# Designing a minibinder against Trichinella sconC

The target is sconC, a subunit of the SCF E3 ubiquitin ligase complex from Trichinella. The sequence used may represent a single domain.

Target sequence: MLHLLLAIYKLPKPKFLKNSTINFENIFTNVLSMSEEFELVSNDGVAFKADWLVVKQSNTLKTMLESFGIDKNSENLESIPLPKINSKVLGKILQYCNYHRNDPPYDETKPFLPDFFTNWDAEFFNVDTTFLILLAEAANYLDIKSLSDALSYILISIMKGRSRDFVLRALNAASNNIFKRQSEAMEQTLFF

The site is largely helical, with flanking loops. It combines hydrophobic side chains, such as target Y153, I156 and M159, with charged ones, such as target K145 and R164. The binder has 84 residues and three helices.

Starting binder: MRELPPKELEALVALLAAITGDSPDDDPPTPEEKETILDLILALVNGELDEEQEEAIEEFRRRQGRRNRRAFRRAVRLYRRRRR

Predicted structure:
């Protein structure tokens, strides 16, 4: 967990992690060192590192990488630009995928059950409605079904019984955020 | 909190994508289309969809599926170009 969070947020790695108390730190460090890391670049140019267990939760990325013969064993991985996703949204999504990296496969066919939420999930989704909308659209683009289903459930619950103006203001704020940032960040890039 | 079926959850995301106009491949929604999509969102979240609204939502779900497939094919094309 800690090493992945440091890598995800491009924090400087500690010269030496405290391993006096937890063998988990050594295990995570060894797994990260032994597996290829993927580099994802947001539309505003921020690079994030993520391993295969994180990336494979996105069916969009998983299918793309598998079609090229690139998976957990690839030698030379180039950056994967994500032209529709800014760094704040991408960082948040990678936090989710990292926390859920050891979950069993998500069953998309069953009705969504709110008891899938852990205490961590409750804190993760404790953000404003506009940001939840941004996350939902990005999760759908990346095809992270467990995340998009959870966000849809939460957004339905938030919007139920609210005024038209409340909902419209949240949607307009999300639209302005996506359009301005993506347009400015993508003017040199016609791809990804 | 209540259980929600996958179809209802997928419907919301499709309507959100449609009203925000986030794809360079699609024309942005007109003001009239935005009003219609907003009415669908409100009817969906309040459990008040009529039959015509359900049919309209199904069209938006199909549109979102096509957009996701196009985005995936574009991503594959871009990655292959860099690898050559």

All structures and binding outcomes here come from computation, and none has been measured. Each candidate is made from and compared with the reference, the best design so far. Substitutions are always in the binder, and target residues are labelled as such.

## Candidate 1

E10→F/E35→K/N46→L is predicted to destabilize the complex greatly. In the reference, E10 and E35 form salt bridges with target K145 and R164, and N46 hydrogen-bonds to the backbone of target G161. None of the new side chains can supply the same interactions, a plausible cause, but the candidate has no reliable placement to inspect.

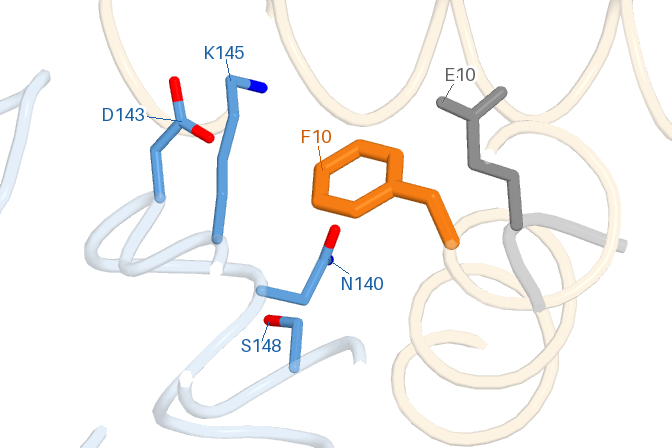
E10→F beside target N140, K145 and S148, with the old side chain gray, the new one orange and target residues blue. The close-ups each come from a single predicted structure, whose polar contacts are dashed; the text goes by what most predictions agree on, which may be fewer bonds.

## Candidate 2

M1→R/L9→Q/A71→F/L78→E is computed to be unfavorable. In helix 1, L9 nestles against target F112, D149, S152 and Y153, whereas polar glutamine keeps only the backbone hydrogen bond to target S152. Nearby, R2 and L4 lose their backbone bonds and position 1 leaves target P114. These losses may outweigh the new contact between F71 and target P83.

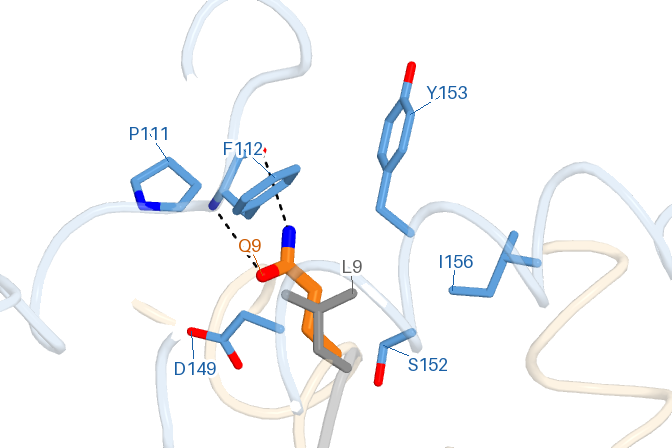
L9→Q among target F112, D149, S152 and Y153.

## Candidate 3

E10→D/E35→Q/N68→L is expected to hurt badly. It shortens the acid paired with target K145, neutralizes the one paired with target R164, and puts leucine near target N140. Losing the charge at position 35 may matter, though no dependable pose is available to confirm it.

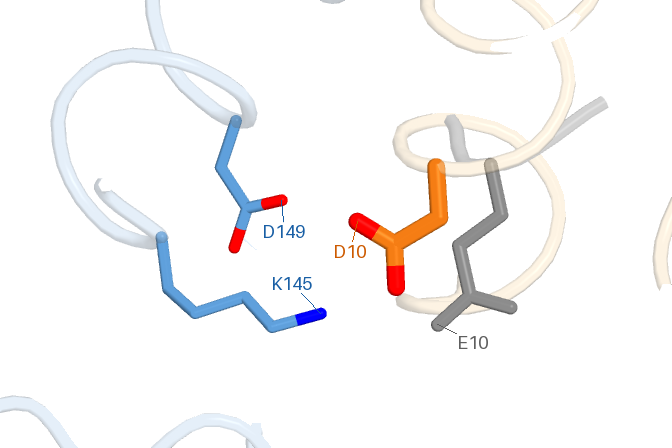
E10→D near target K145 and D149.

## Candidate 4

R2→V/Y79→Q/R80→D/R81→Y leaves predicted stability about the same, and the reference stands. V2 keeps the hydrogen bond to target Y153, which uses the binder's backbone and so needs no arginine. Positions 79 and 80 both leave target F68, suggesting that this end of helix 3 contributes little.

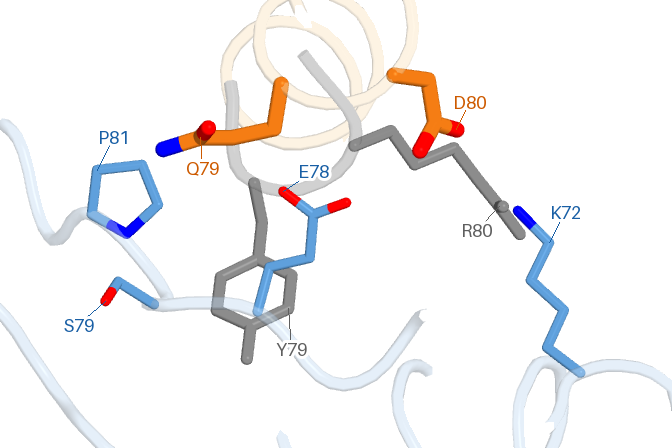
Y79→Q/R80→D near target E78, S79 and P81, with the old binder overlaid on the new pose.

## Candidate 5

L9→H/D22→Q/P24→Y/L42→I is computed to be highly unfavorable. Histidine brings a polar ring to the position facing target F112 and Y153, and isoleucine reshapes the side chain that met target R164 and V167. The other two substitutions lie in a loop. The binding mode becomes uncertain, so contacts cannot identify the cause.

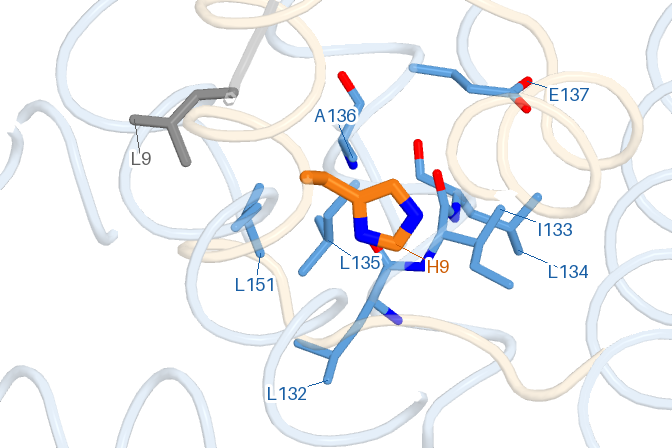
L9→H overlaid on the earlier design's pose, with target I133, A136, E137 and L151.

## Candidate 6

P6→A/D22→R/V45→L is predicted to destabilize the complex severely. Alanine gives up proline's contacts with target T109 and K110, and R22 finds no lasting partner. L45 still meets target I156 and M159 but loses target K160. The whole binder sits differently, making local causes hard to separate.

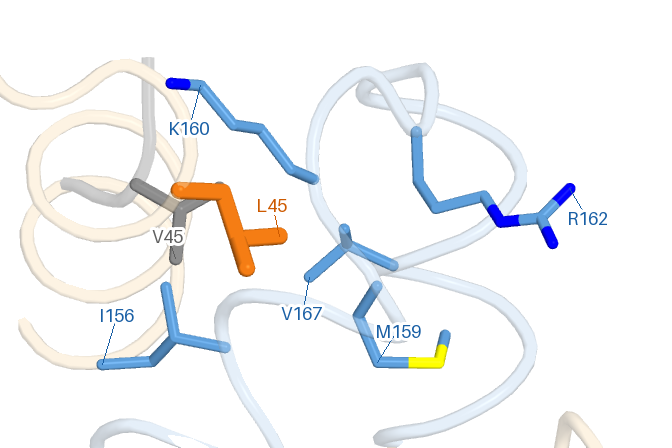
V45→L beside target I156, M159 and K160.

## Candidate 7

S23→R/N46→M/L78→G is expected to hurt greatly. Methionine cannot replace the hydrogen bond from N46 to target G161, and glycine may weaken helix 3. Both explanations are inferences, since the candidate cannot be placed with confidence.

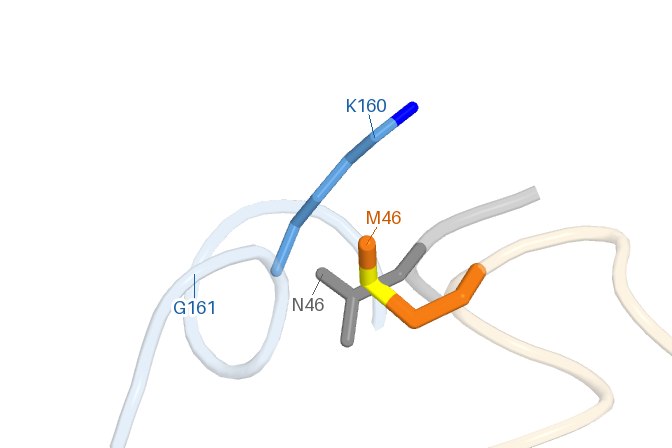
N46→M next to target K160 and G161.

## Candidate 8

R2→Y/L9→Y/F72→Y is predicted to destabilize the complex. Y9 reaches target I156 but loses leucine's packing, and the backbone bond between L4 and target F112 disappears. Tyrosine may be too bulky here. Y2 trades its bond to target Y153 for contact with target P114, while Y72 exchanges target M64 for target Y141 and L142.

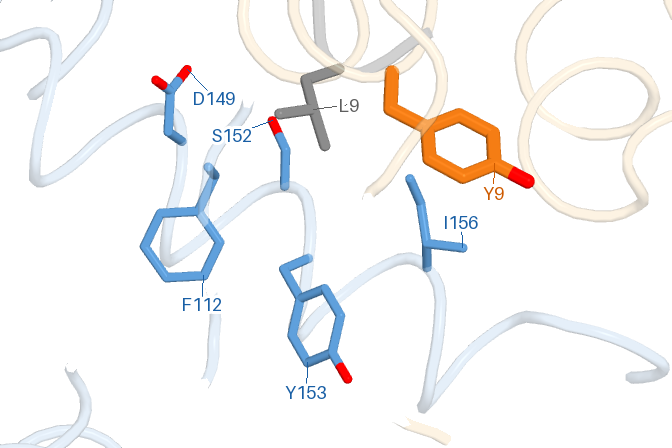
L9→Y among target F112, S152, Y153 and I156.

## Candidate 9

E10→D/L12→Y/Y79→R is computed to be roughly neutral and is not kept. Y12 extends to target M159, while helix 3 loosens against target F68. D10 retains the salt bridge to target K145, although close to the like charge of target D149. Its tolerance here suggests that E10→D alone does not explain candidate 3.

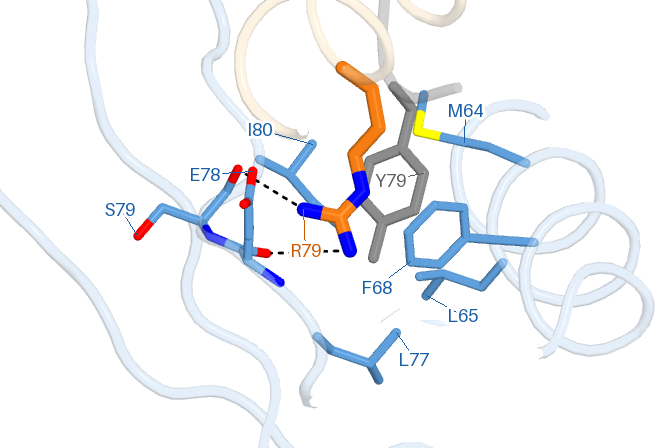
Y79→R near target F68 and E78.

## Candidate 10

L12→F/P31→E/V76→L is predicted to stabilize the complex and becomes the reference. F12 keeps leucine's contacts with target S152, L155 and I156 and adds target M159, a largely hydrophobic surface suited to an aromatic ring. E31 grazes target I178 and F179, while binder I19 and K34 both engage target I178. L76 keeps valine's partners, target M64 and F68. Fuller packing probably contributes, but no substitution can be credited alone.

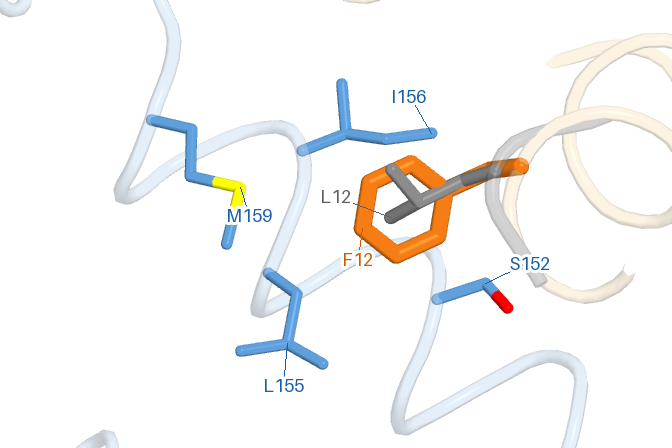
L12→F against target S152, L155, I156 and M159.

## Candidate 11

P6→Q/E8→L/L49→P is expected to make little difference, so the reference stays. Q6 hydrogen-bonds to target Y106, K145 and D149, while L8 and P49 have no consistent partners. Elsewhere, I19 loses target I178 and V45 loses target K160. These losses, or the cost of removing water from polar groups, may cancel the new bonds.

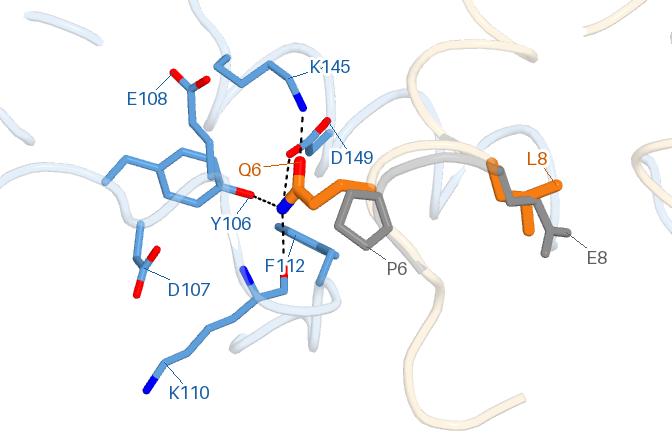
P6→Q/E8→L with target Y106, E108, K110, K145 and D149.

## Candidate 12

E3→Q/E8→K/L16→P is computed to be strongly unfavorable. Q3 keeps its contacts, and K8 makes no stable ones. Position 16 moves from target I133 to target L171, and the backbone bonds of R2 and L4 are lost. Proline lacks the amide hydrogen that a helix needs, so distortion of helix 1 is a likely cause.

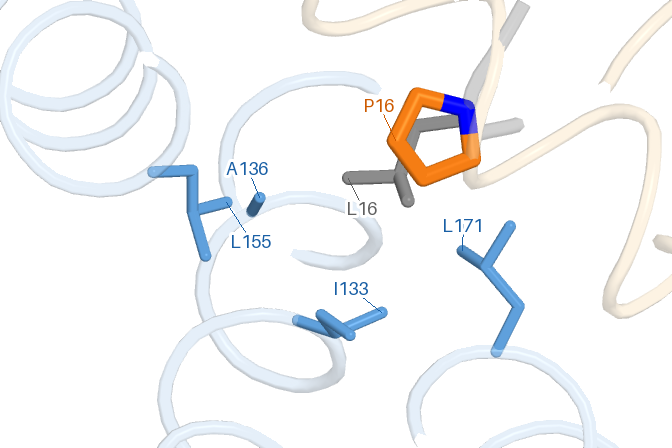
L16→P among target I133, A136, L155 and L171.

## Candidate 13

With E8→L/I19→Y/R83→M, predicted stability is essentially unchanged, and the reference is retained. Y19 stays on target L171 and gains a hydrogen bond to target N172, but both it and K34 lose target I178. M83 withdraws from target F68. The result looks like an even exchange.

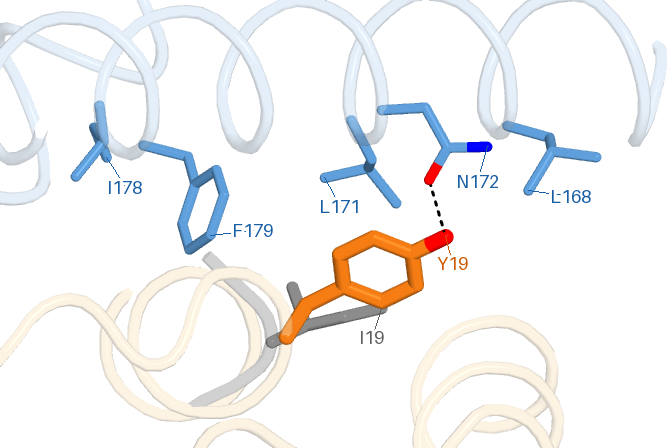
I19→Y near target L171, N172 and I178.

## Candidate 14

L16→V/G21→S/L42→V is expected to help, and all three substitutions carry forward. V42 keeps leucine's contacts with target R164 and V167, V16 only brushes target I133 and L171, and S21 has no regular partner. The gains appear elsewhere: P6 meets target E108, V13 meets target A136, and L9 regains its backbone bond to target S152. Smaller side chains may let helix 1 settle more closely.

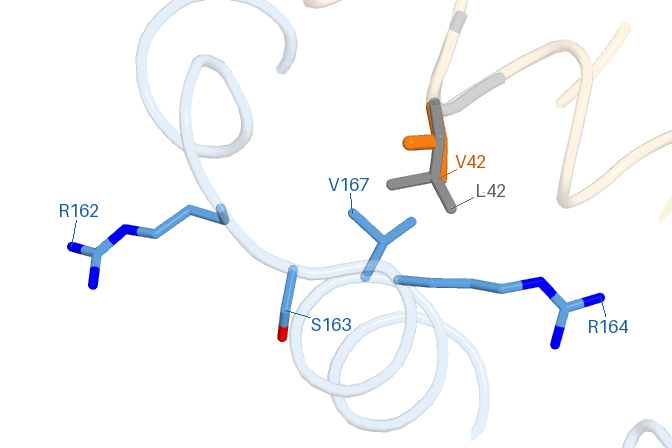
L42→V beside target R164 and V167.

## Candidate 15

A11→L/D22→E/L38→V is predicted to destabilize the complex. In helix 2, L38 spans target R164, V167, L168 and F179, of which the shorter valine reaches only R164 and L168. Positions 11 and 22 hardly engage the target, so lost reach at position 38 is the likeliest explanation.

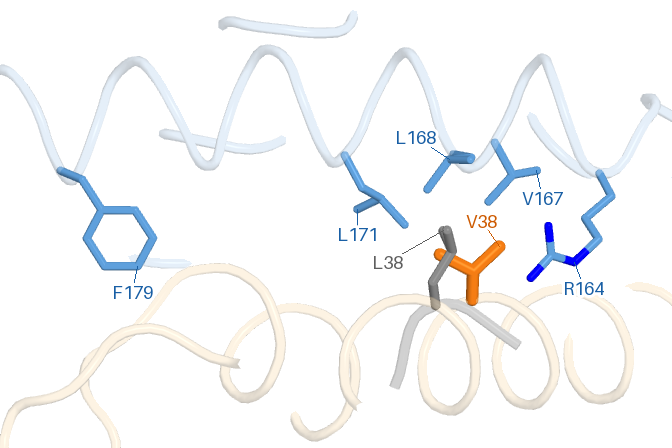
L38→V among target R164, V167, L168 and F179.

## Candidate 16

E3→F/L9→E/F12→Y/R80→K is expected to hurt severely. Y12 and K80 preserve the earlier contacts, but F3 leaves target P111 and L113. E9 loses target F112 and puts a negative charge against target D149, while R2 and L4 again lose their backbone bonds. Charge repulsion and a loosened N-terminal loop could both contribute.

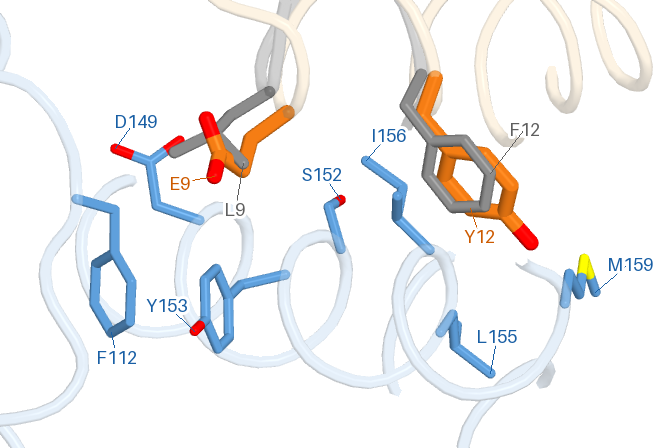
L9→E/F12→Y with target F112, D149, Y153 and M159.

## Candidate 17

A14→S/N46→D/F72→A/Y79→G is computed to be favorable and becomes the reference. D46 preserves the hydrogen bond to target G161. A72 keeps target M64 and exchanges target T60 for target Y141, while S14 and G79 make only glancing contact. V13 and T20 gain backbone bonds to target S152 and S175. Removing two rings from helix 3 may ease the fit, though the effects are not separated.

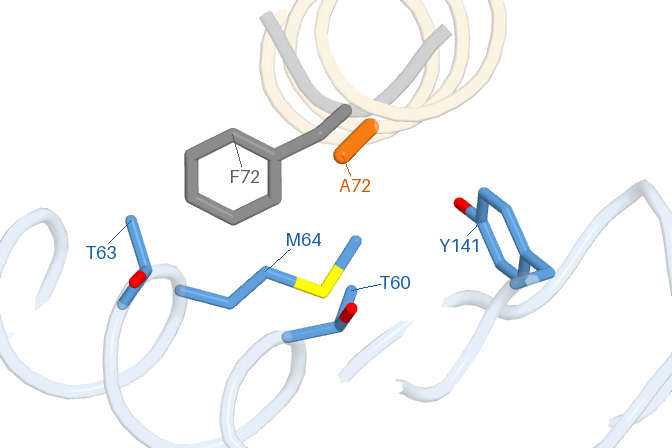
F72→A near target T60, M64 and Y141.

## Candidate 18

E10→N/I19→V/D39→F/R82→Y is expected to hurt. F39 forfeits the salt bridge to target R164, and V19 swaps target I178 for target F179. E31 and E35 both lose target F179. Positions 10 and 82 have little contact before or after, which points to weaker anchoring of helix 2.

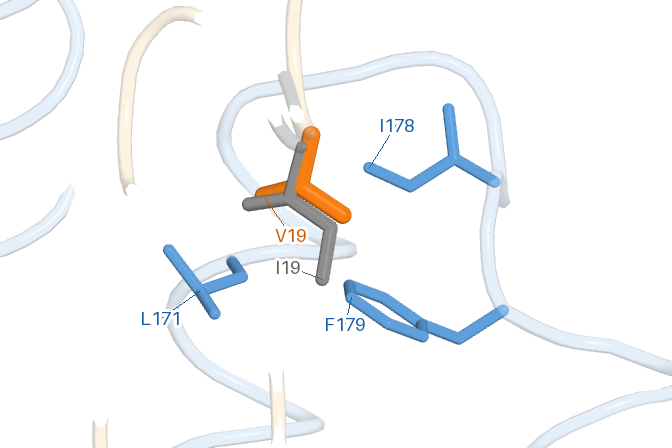
I19→V beside target L171, I178 and F179.

## The resulting design

Candidate 17 is the best overall and is predicted to form a far more stable complex than the start. It carries L12→F/P31→E/V76→L, then L16→V/G21→S/L42→V, then A14→S/N46→D/F72→A/Y79→G.

Final binder: MRELPPKELEAFVSLVAAITSDSPDDDPPTEEEKETILDLIVALVDGELDEEQEEAIEEFRRRQGRRNRRAARRALRLGRRRRR

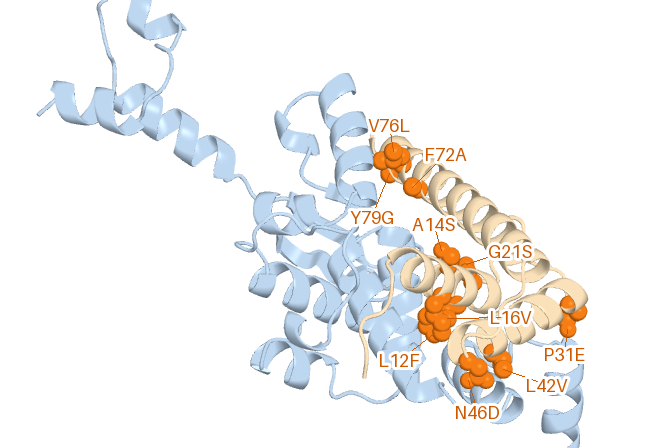
The final complex, with the target pale blue, the binder pale orange and side chains that differ from the start as orange spheres.

## What this target wants from a binder

Because substitutions come in groups, these preferences are inferred. The predictions favor an N-terminal loop whose backbone bonds to target Y153 and F112 through positions 2 and 4. In helix 1, they favor leucine at 9, a large hydrophobic residue such as phenylalanine at 12, a compact one at 16, and isoleucine at 19 against target L171 and I178.

In helix 2, the favored pattern is acids at 35 and 39 for target R164, leucine's full reach at 38, valines at 42 and 45, and asparagine or aspartate at 46 for target G161. Helix 3 appears more tolerant: leucine at 76 covers target M64 and F68, and small residues suffice at 72 and 79.

The predictions argue against polar, charged or aromatic residues at 9, proline in the middle of helix 1, removal of the acids facing target R164, a shorter side chain at 38, and hydrophobic replacements at 46.